User: The target is Methylated-DNA-[protein]-cysteine S-methyltransferase DNA binding domain-containing protein, from Katanobacteria.

Target sequence: MEAQTSFKDRVLEEVRKIPKGSVAGYGQIALFAGKPRGAREVGWVLNRWGDDGVTPWWRIINAKGYISIKHNEISALEQKRLLENDGIEVGEDFSVPKIYFI

Starting nanobody sequence: QVQLQESGGGLVQPGGSLRLSCAASGFTFSDYIMYWVRQAPEKGLEWVSTINSKTGLAYYKDSVKGRFTVSRDNAKNTLYLQMNSLKPEDAAQYYCAREGDVGVSKNPLDYRGQGTQVTVSS

Predicted complex (target, then binder):
């Protein structure tokens, strides 16, 4: 029996696999990490552990295709800047076109 | 009404190949990201592959990378999974699934078919 990785660890691992120039949805990461209905939990993981210097947390977008601005507009602008540094076009309404999704 | 119907499963020996198909209807197939997922007895649903609607780029679970190939034919409204070098651990019920609609569902698996069984002998 192999040692089980935690959901937190699986989420971080899957986010690290997103290449520069691409984004994924919270629900996509939840599916990849083995909890298909765990999109909200992915958000909690990234909020608590995502800014660890190696995980490209900014590449995760909500299911509607937007950077979320509900909690902090400054953080939304920072995510936009980081995505633009990846070469992704981010709309003035914080939209990210589906062509960038994996 | 969204409908997805998987086919092409069966019994193969280890090292064998199968090609799964998924016939889609009731929605504009070319607009949606599509998935293959699988479920073995007493296990949760496991993601296998994703294929983007616009770019056709494919993404795979590490354990199947290099052995499985997802493809789509938007003109035929059909999703495919070519499975080579099959292993006993690949035995499962395989489902195709469509991403959810914006504003309706956030779960990428809310729309899936009945599945098709893949059995690998040994």
């Amino acid at each position: 029996m192999e040692a089980q990785t935690s959901f937190k660890d699986r989420v971080l691992e899957e986010v690290r696999k997103i290449p520069k120039g691409s984004v994924a949805g919270y629900g996509q990461i939840a599916l990849f990490a083995g909890k298909p209905r765990g999109a909200r939990e992915v958000g909690w993981v990234l909020n608590r552990w995502g800014d660890d210097g190696v995980t490209p947390w900014w590449r995760i977008i909500n299911a509607k295709g937007y950077i979320s601005i509900k909690h902090n507009e400054i953080s939304a602008l920072e995510q936009k800047r980081l995505l633009e540094n990846d070469g992704i076009e981010v709309g003035e309404d914080f939209s990210v076109p589906k062509i960038y999704f994996i | 009404q969204v409908q997805l119907q998987e086919s092409g499963g069966g019994l193969v020996q280890p090292g064998g190949s199968l090609r799964l198909s998924c016939a889609a209807s009731g929605f504009t197939f070319s607009d949606y990201i599509m998935y293959w997922v699988r479920q073995a007895p007493e296990k949760g649903l496991e993601w296998v592959s994703t294929i983007n609607s616009k770019t056709g780029l494919a993404y795979y679970k590490d354990s199947v990378k290099g052995r499985f190939t997802v493809s789509r034919d938007n003109a035929k409204n059909t999703l495919y999974l070519q499975m080579n070098s099959l292993k006993p651990e690949d035995a499962a019920q395989y489902y195709c699934a469509r991403e959810g609609d914006v504003g309706v569902s956030k779960n990428p698996l809310d729309y899936r078919g009945q599945g098709t069984q893949v059995t690998v002998s040994s």

Model: Every structure and outcome here reflects a computational prediction of the interface, not an experiment.

User: What does N52->G + K54->R + T55->N do to the starting nanobody?

Model: It is predicted to be strongly deleterious. In the starting CDR2, N52 hydrogen-bonds to the backbone of target F101, while K54 rests on target I99 and T55 grazes it. The mutant cannot be placed reliably, and no single substitution can be blamed.

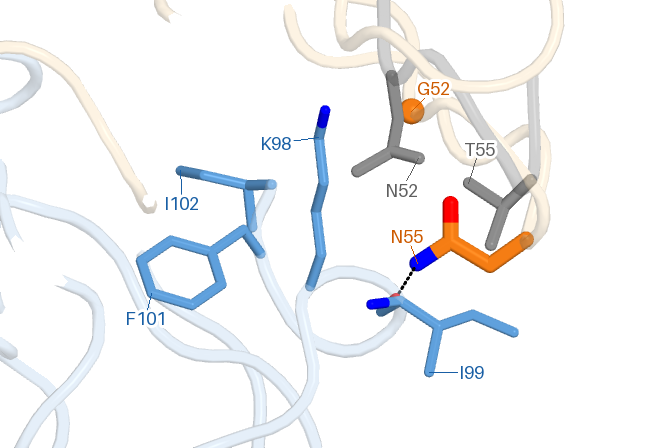
N52->G and T55->N near target I99 and F101, with old side chains gray, new ones orange and target residues blue. Here and below, any dashes link polar atoms that lie close in one sampled model; some don't hold up in repeat predictions, and the text doesn't count them.

User: What about K54->R + V104->Y + N107->S?

Model: This is expected to hurt. Originally, binder K54 contacts target I99, binder N107 brushes target P36 and R37, and binder V104 has no stable partner. The mutant's position is too uncertain to show why it suffers.

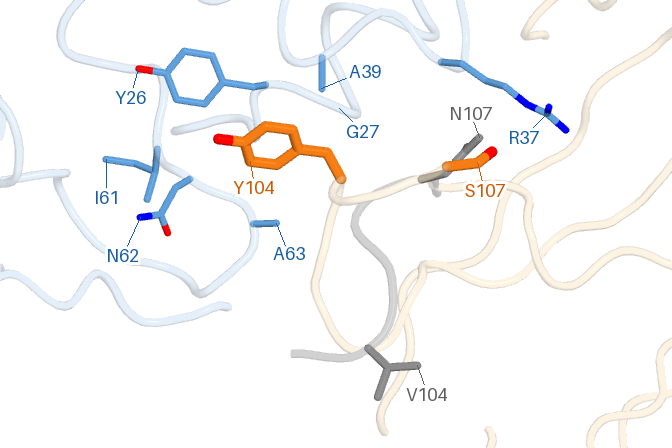
V104->Y and N107->S overlaid on the earlier pose, near target Y26, R37 and N62.

User: And N52->F + T55->G + N107->R?

Model: That mutant is a much poorer predicted binder, with no dependable pose. Phenylalanine cannot reproduce asparagine's hydrogen bond to target F101, which may contribute.

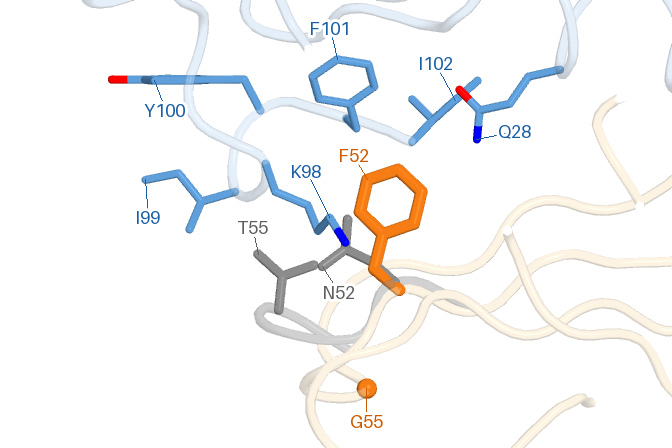
N52->F and T55->G overlaid on the earlier pose, near target I99 and F101.

User: How does N52->E + V102->W fare?

Model: It is computed to be highly unfavorable. It alters both the hydrogen-bond partner of target F101 and the CDR3 valine lying against target K64. No trustworthy arrangement emerges to show new contacts.

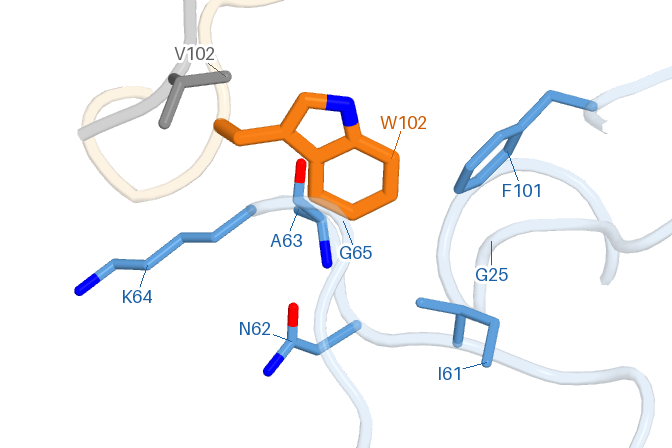
V102->W overlaid on the earlier pose, near target A63 and K64.

User: What happens with T55->K + E99->F?

Model: The pair is predicted to be very harmful. The pose is unresolved, but phenylalanine cannot keep the salt bridge from binder E99, in CDR3, to target K98, a plausible cost.

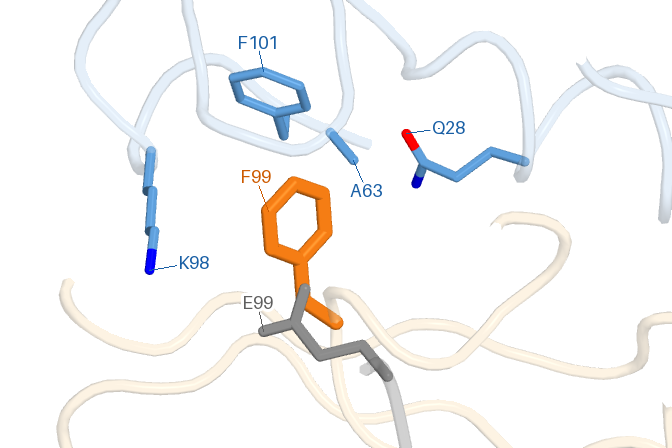
E99->F near target Q28 and K98.

User: And N52->L + L109->I?

Model: Expect it to hurt badly. Leucine is about asparagine's size but lacks the amide that bonds to target F101. Binder L109 originally lies against target L31 and P36; without a credible pose, the isoleucine's effect is unclear.

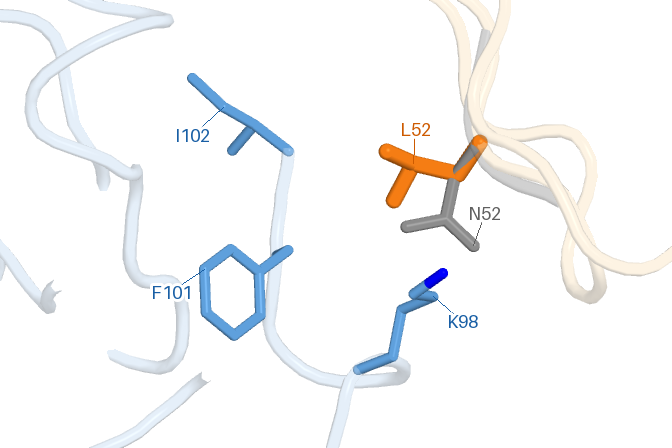
N52->L overlaid on the earlier pose, near target F101 and I102.

User: What of N52->G + G100->A?

Model: This is computed to be strongly unfavorable, and its placement is uncertain. Binder G100 has no lasting target contact, so losing the bond to target F101 is the more obvious suspect, though alanine could also distort CDR3.

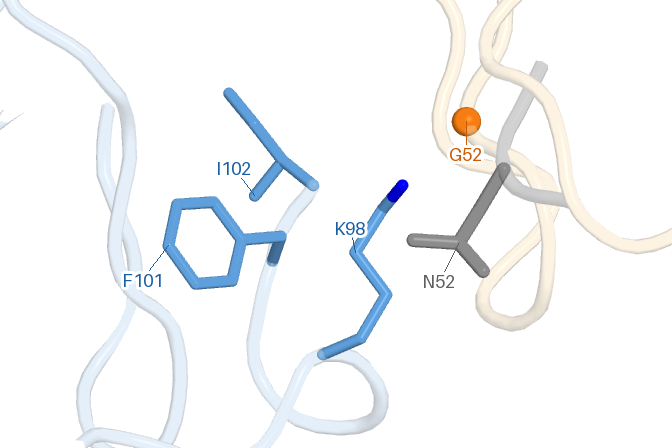
N52->G near target K98, F101 and I102.

User: How about S53->K + T55->V + N107->S?

Model: It is a far poorer predicted binder, without a reliable pose. The original residues only skim the target, at K98, I99 and the P36–R37 loop respectively, so their contacts do not explain so large a drop.

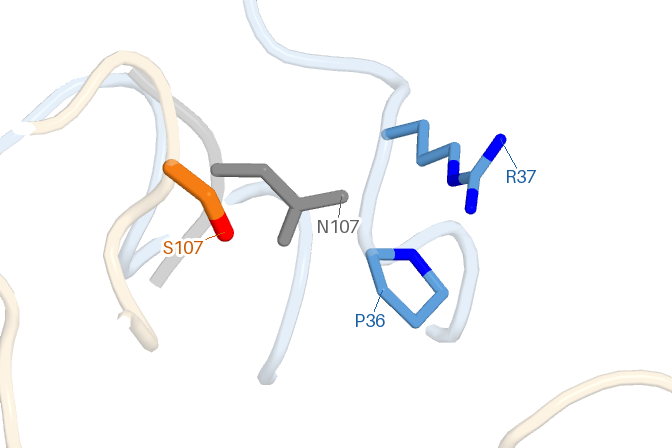
N107->S near target P36 and R37.

User: And S105->D + K106->D + L109->I?

Model: This CDR3 set is predicted to be beneficial and becomes the running best. Binder K106 only grazes target G27 and A63, whereas D106 settles against target A39. Binder I109 keeps target L31 but loses P36, and binder position 105 still lacks a steady partner. A more acidic loop may suit the surface around target R37, though no substitution is isolated.

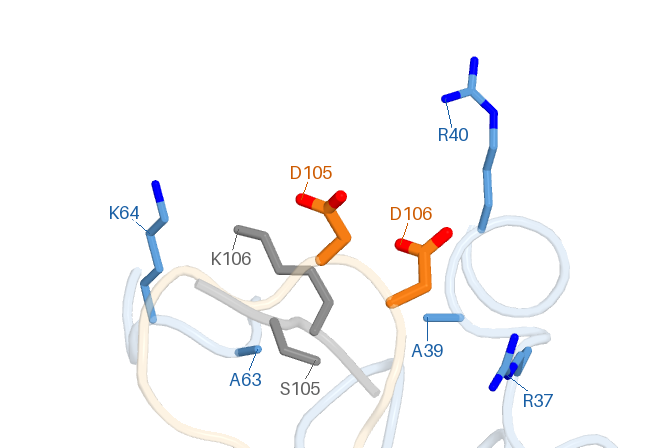
K106->D and S105->D near target R37, A39 and R40.

User: What does N52->R do on that background?

Model: It is predicted to be severely deleterious. Replacing the partner of target F101 is enough on its own to leave the nanobody without a convincing placement. Arginine can donate hydrogen bonds but is probably too long here.

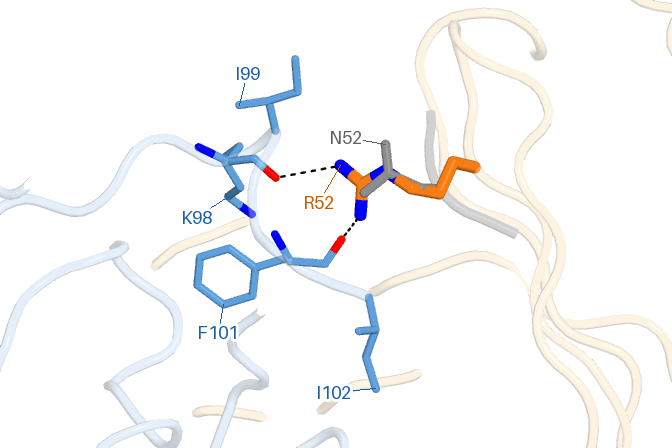
N52->R near target K98, I99 and F101.

User: What about S53->N + V102->G?

Model: The mutant is a better predicted binder, and both substitutions carry forward. Binder position 53 brushes target K98 either way, while glycine trades valine's packing against target K64 for a light touch on A63. The contacts do not explain the gain; extra loop freedom is one possibility.

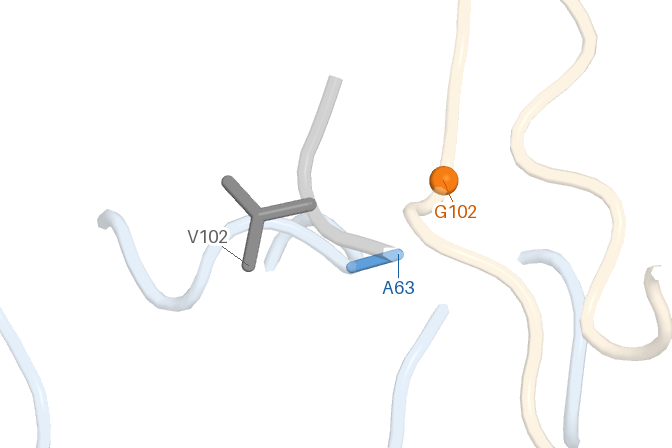
V102->G near target A63, with the old binder overlaid on the new pose.

User: And N52->S?

Model: It is expected to hurt greatly. Serine merely grazes target F101, without the hydrogen bond, and target K98 loses its contacts with binder D31 and I33 in CDR1. Polarity alone seems insufficient without asparagine's reach and geometry.

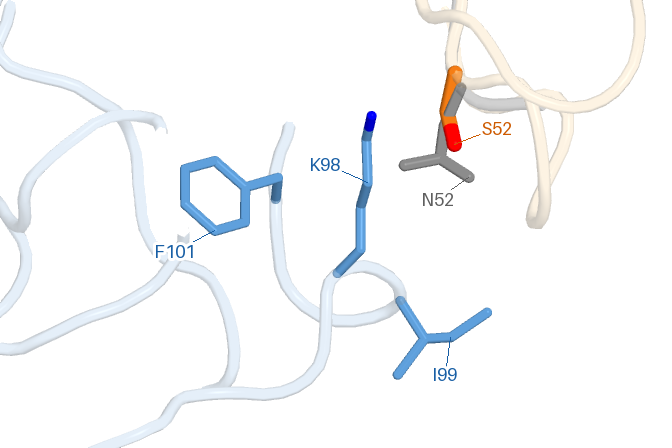
N52->S near target K98, I99 and F101.

User: How does E99->L + D106->Q compare?

Model: It is computed to be very unfavorable. Leucine gives up the salt bridge to target K98 and just brushes Q28, while glutamine loosens the contact with target A39. Binder D31 and I33 also let go of target K98. New packing of binder V104 against target Y26 and N62 does not compensate.

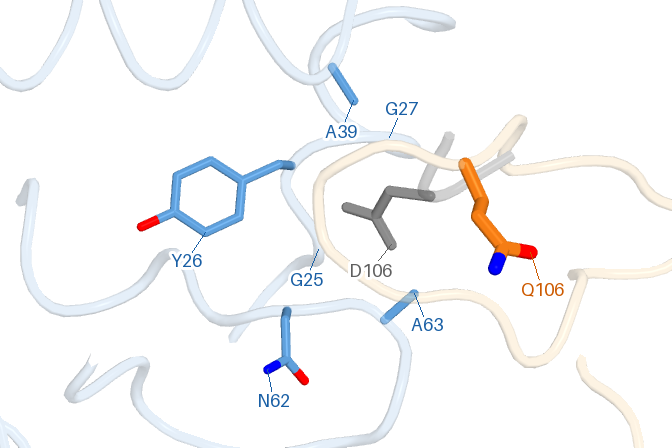
D106->Q near target Y26, G27 and A39.

User: What does V104->D do?

Model: It is predicted to be helpful and joins the running best. Valine has no stable partner, and aspartate only skims target A63. However, neighboring binder D105 now hydrogen-bonds to the backbone of target Y26 and G27 and rests against N62, suggesting an indirect benefit through loop positioning.

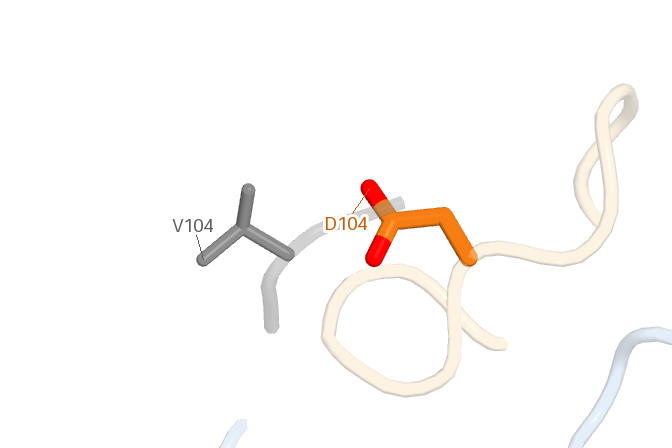
V104->D with the old binder overlaid on the new pose and no target residue close enough to draw.

User: And D105->Y?

Model: That is a poorer predicted binder. Aspartate hydrogen-bonds to the backbone of target Y26, G27 and A63, whereas tyrosine lies against target Y26, A39 and R40. Aromatic packing apparently cannot replace a compact carboxylate accepting backbone hydrogen bonds.

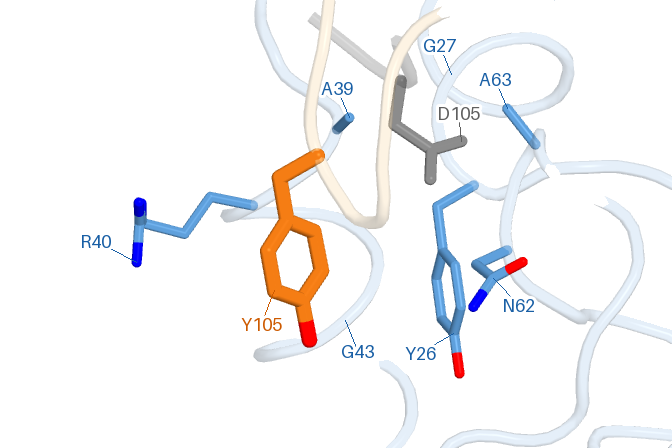
D105->Y near target Y26, G27, A39 and R40.

User: What about N53->P + D106->E + N107->D?

Model: The combination is predicted to be neutral, so the running best stays. Binder positions 53 and 106 keep their light contacts. Binder D107 gains a salt bridge to target R37, but binder D105 loses its hold on target Y26, G27 and N62, and the two effects may cancel.

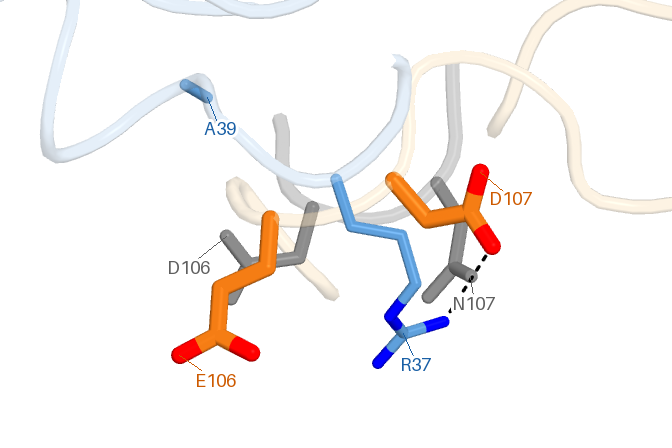
D106->E and N107->D near target R37 and A39.

User: And N107->S alone?

Model: It is predicted to be harmful. The faint contact with target R37 disappears, and binder D105 again releases target Y26, G27 and N62. The asparagine may matter mainly by supporting the loop's shape.

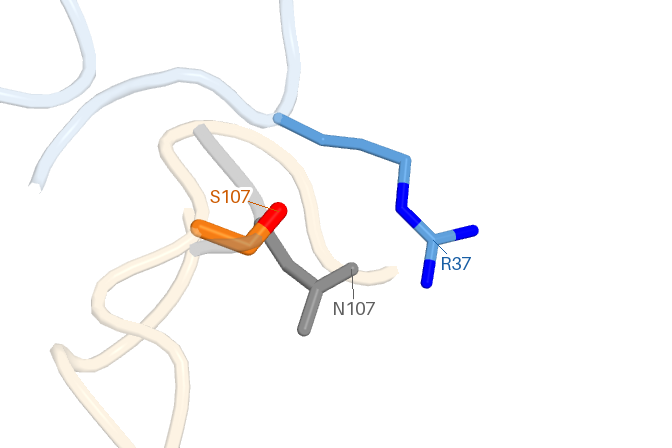
N107->S near target R37.

User: How does G102->W fare?

Model: It is computed to be strongly unfavorable. Glycine scarcely reaches target K64, while tryptophan presses against target K64, G65, K98 and F101, and binder G103 gains a backbone hydrogen bond to target A63. Yet binder I33 loses target K98. The bulk may disturb the surrounding fit despite the added contacts.

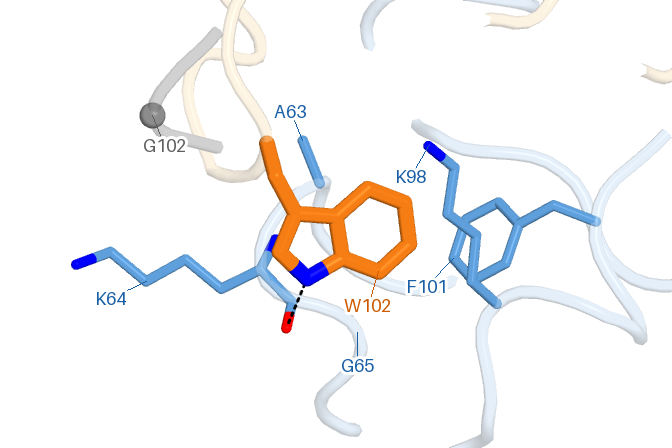
G102->W near target K64, G65, K98 and F101.

User: What does Y35->N do?

Model: It is expected to hurt severely. Binder Y35, in CDR1, hydrogen-bonds to target Q28 and leans on L31 in the same helix. Asparagine retains only a glancing contact with L31, probably being too short for either job.

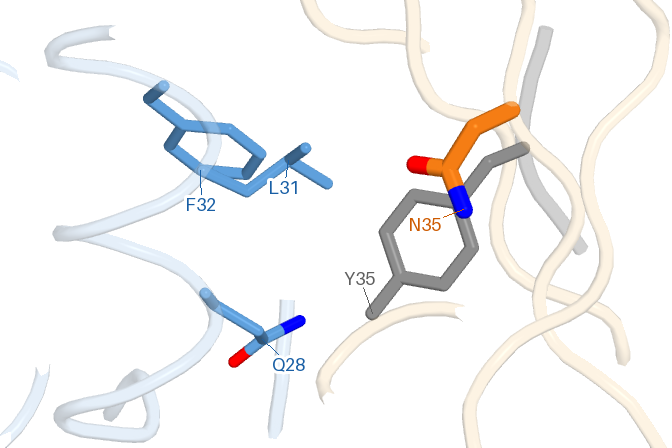
Y35->N near target Q28, L31 and F32.

User: Which design is best overall?

Model: The one carrying S53->N + V102->G + V104->D + S105->D + K106->D + L109->I. It is a far better predicted binder than the start, with moderate confidence in its modelled interface.

Final sequence: QVQLQESGGGLVQPGGSLRLSCAASGFTFSDYIMYWVRQAPEKGLEWVSTINNKTGLAYYKDSVKGRFTVSRDNAKNTLYLQMNSLKPEDAAQYYCAREGDGGDDDNPIDYRGQGTQVTVSS

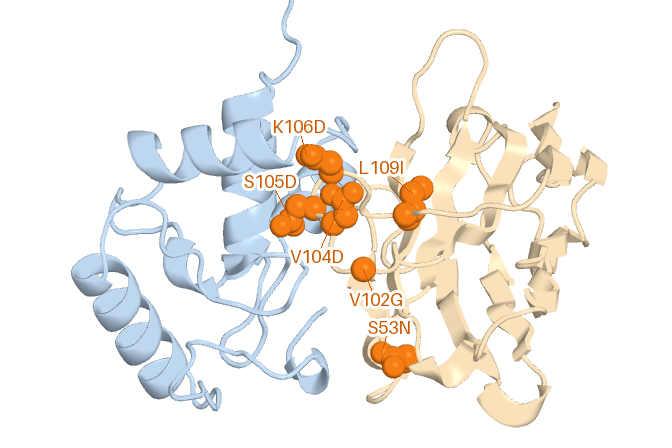
The whole final complex, with the target pale blue, the binder pale orange and side chains that differ from the start as orange spheres.

User: What does this target want from a binder?

Model: The predictions favor well-placed polar groups meeting the target's backbone: binder N52 for target F101, and binder D105 for target Y26, G27 and A63. They also favor tyrosine at binder position 35, serving both target Q28 and L31. An acid at binder position 99, paired with target K98, looks valuable too, although it is never changed alone.

Binder W47 and P108 cover the hydrophobic patch around target L31, binder Y59 meets target P19 and I102, and binder D62 pairs with target K17. These positions, like binder D31 and I33 beside target K98, are not varied, so their preferences rest on modelled contacts alone.

Around binder D105, the predictions favor a small residue at 102, aspartate at 104 and asparagine over serine at 107, even though all three hardly touch the target. They argue against replacing binder N52, shortening Y35 to asparagine, or putting large aromatic side chains at 102 or 105.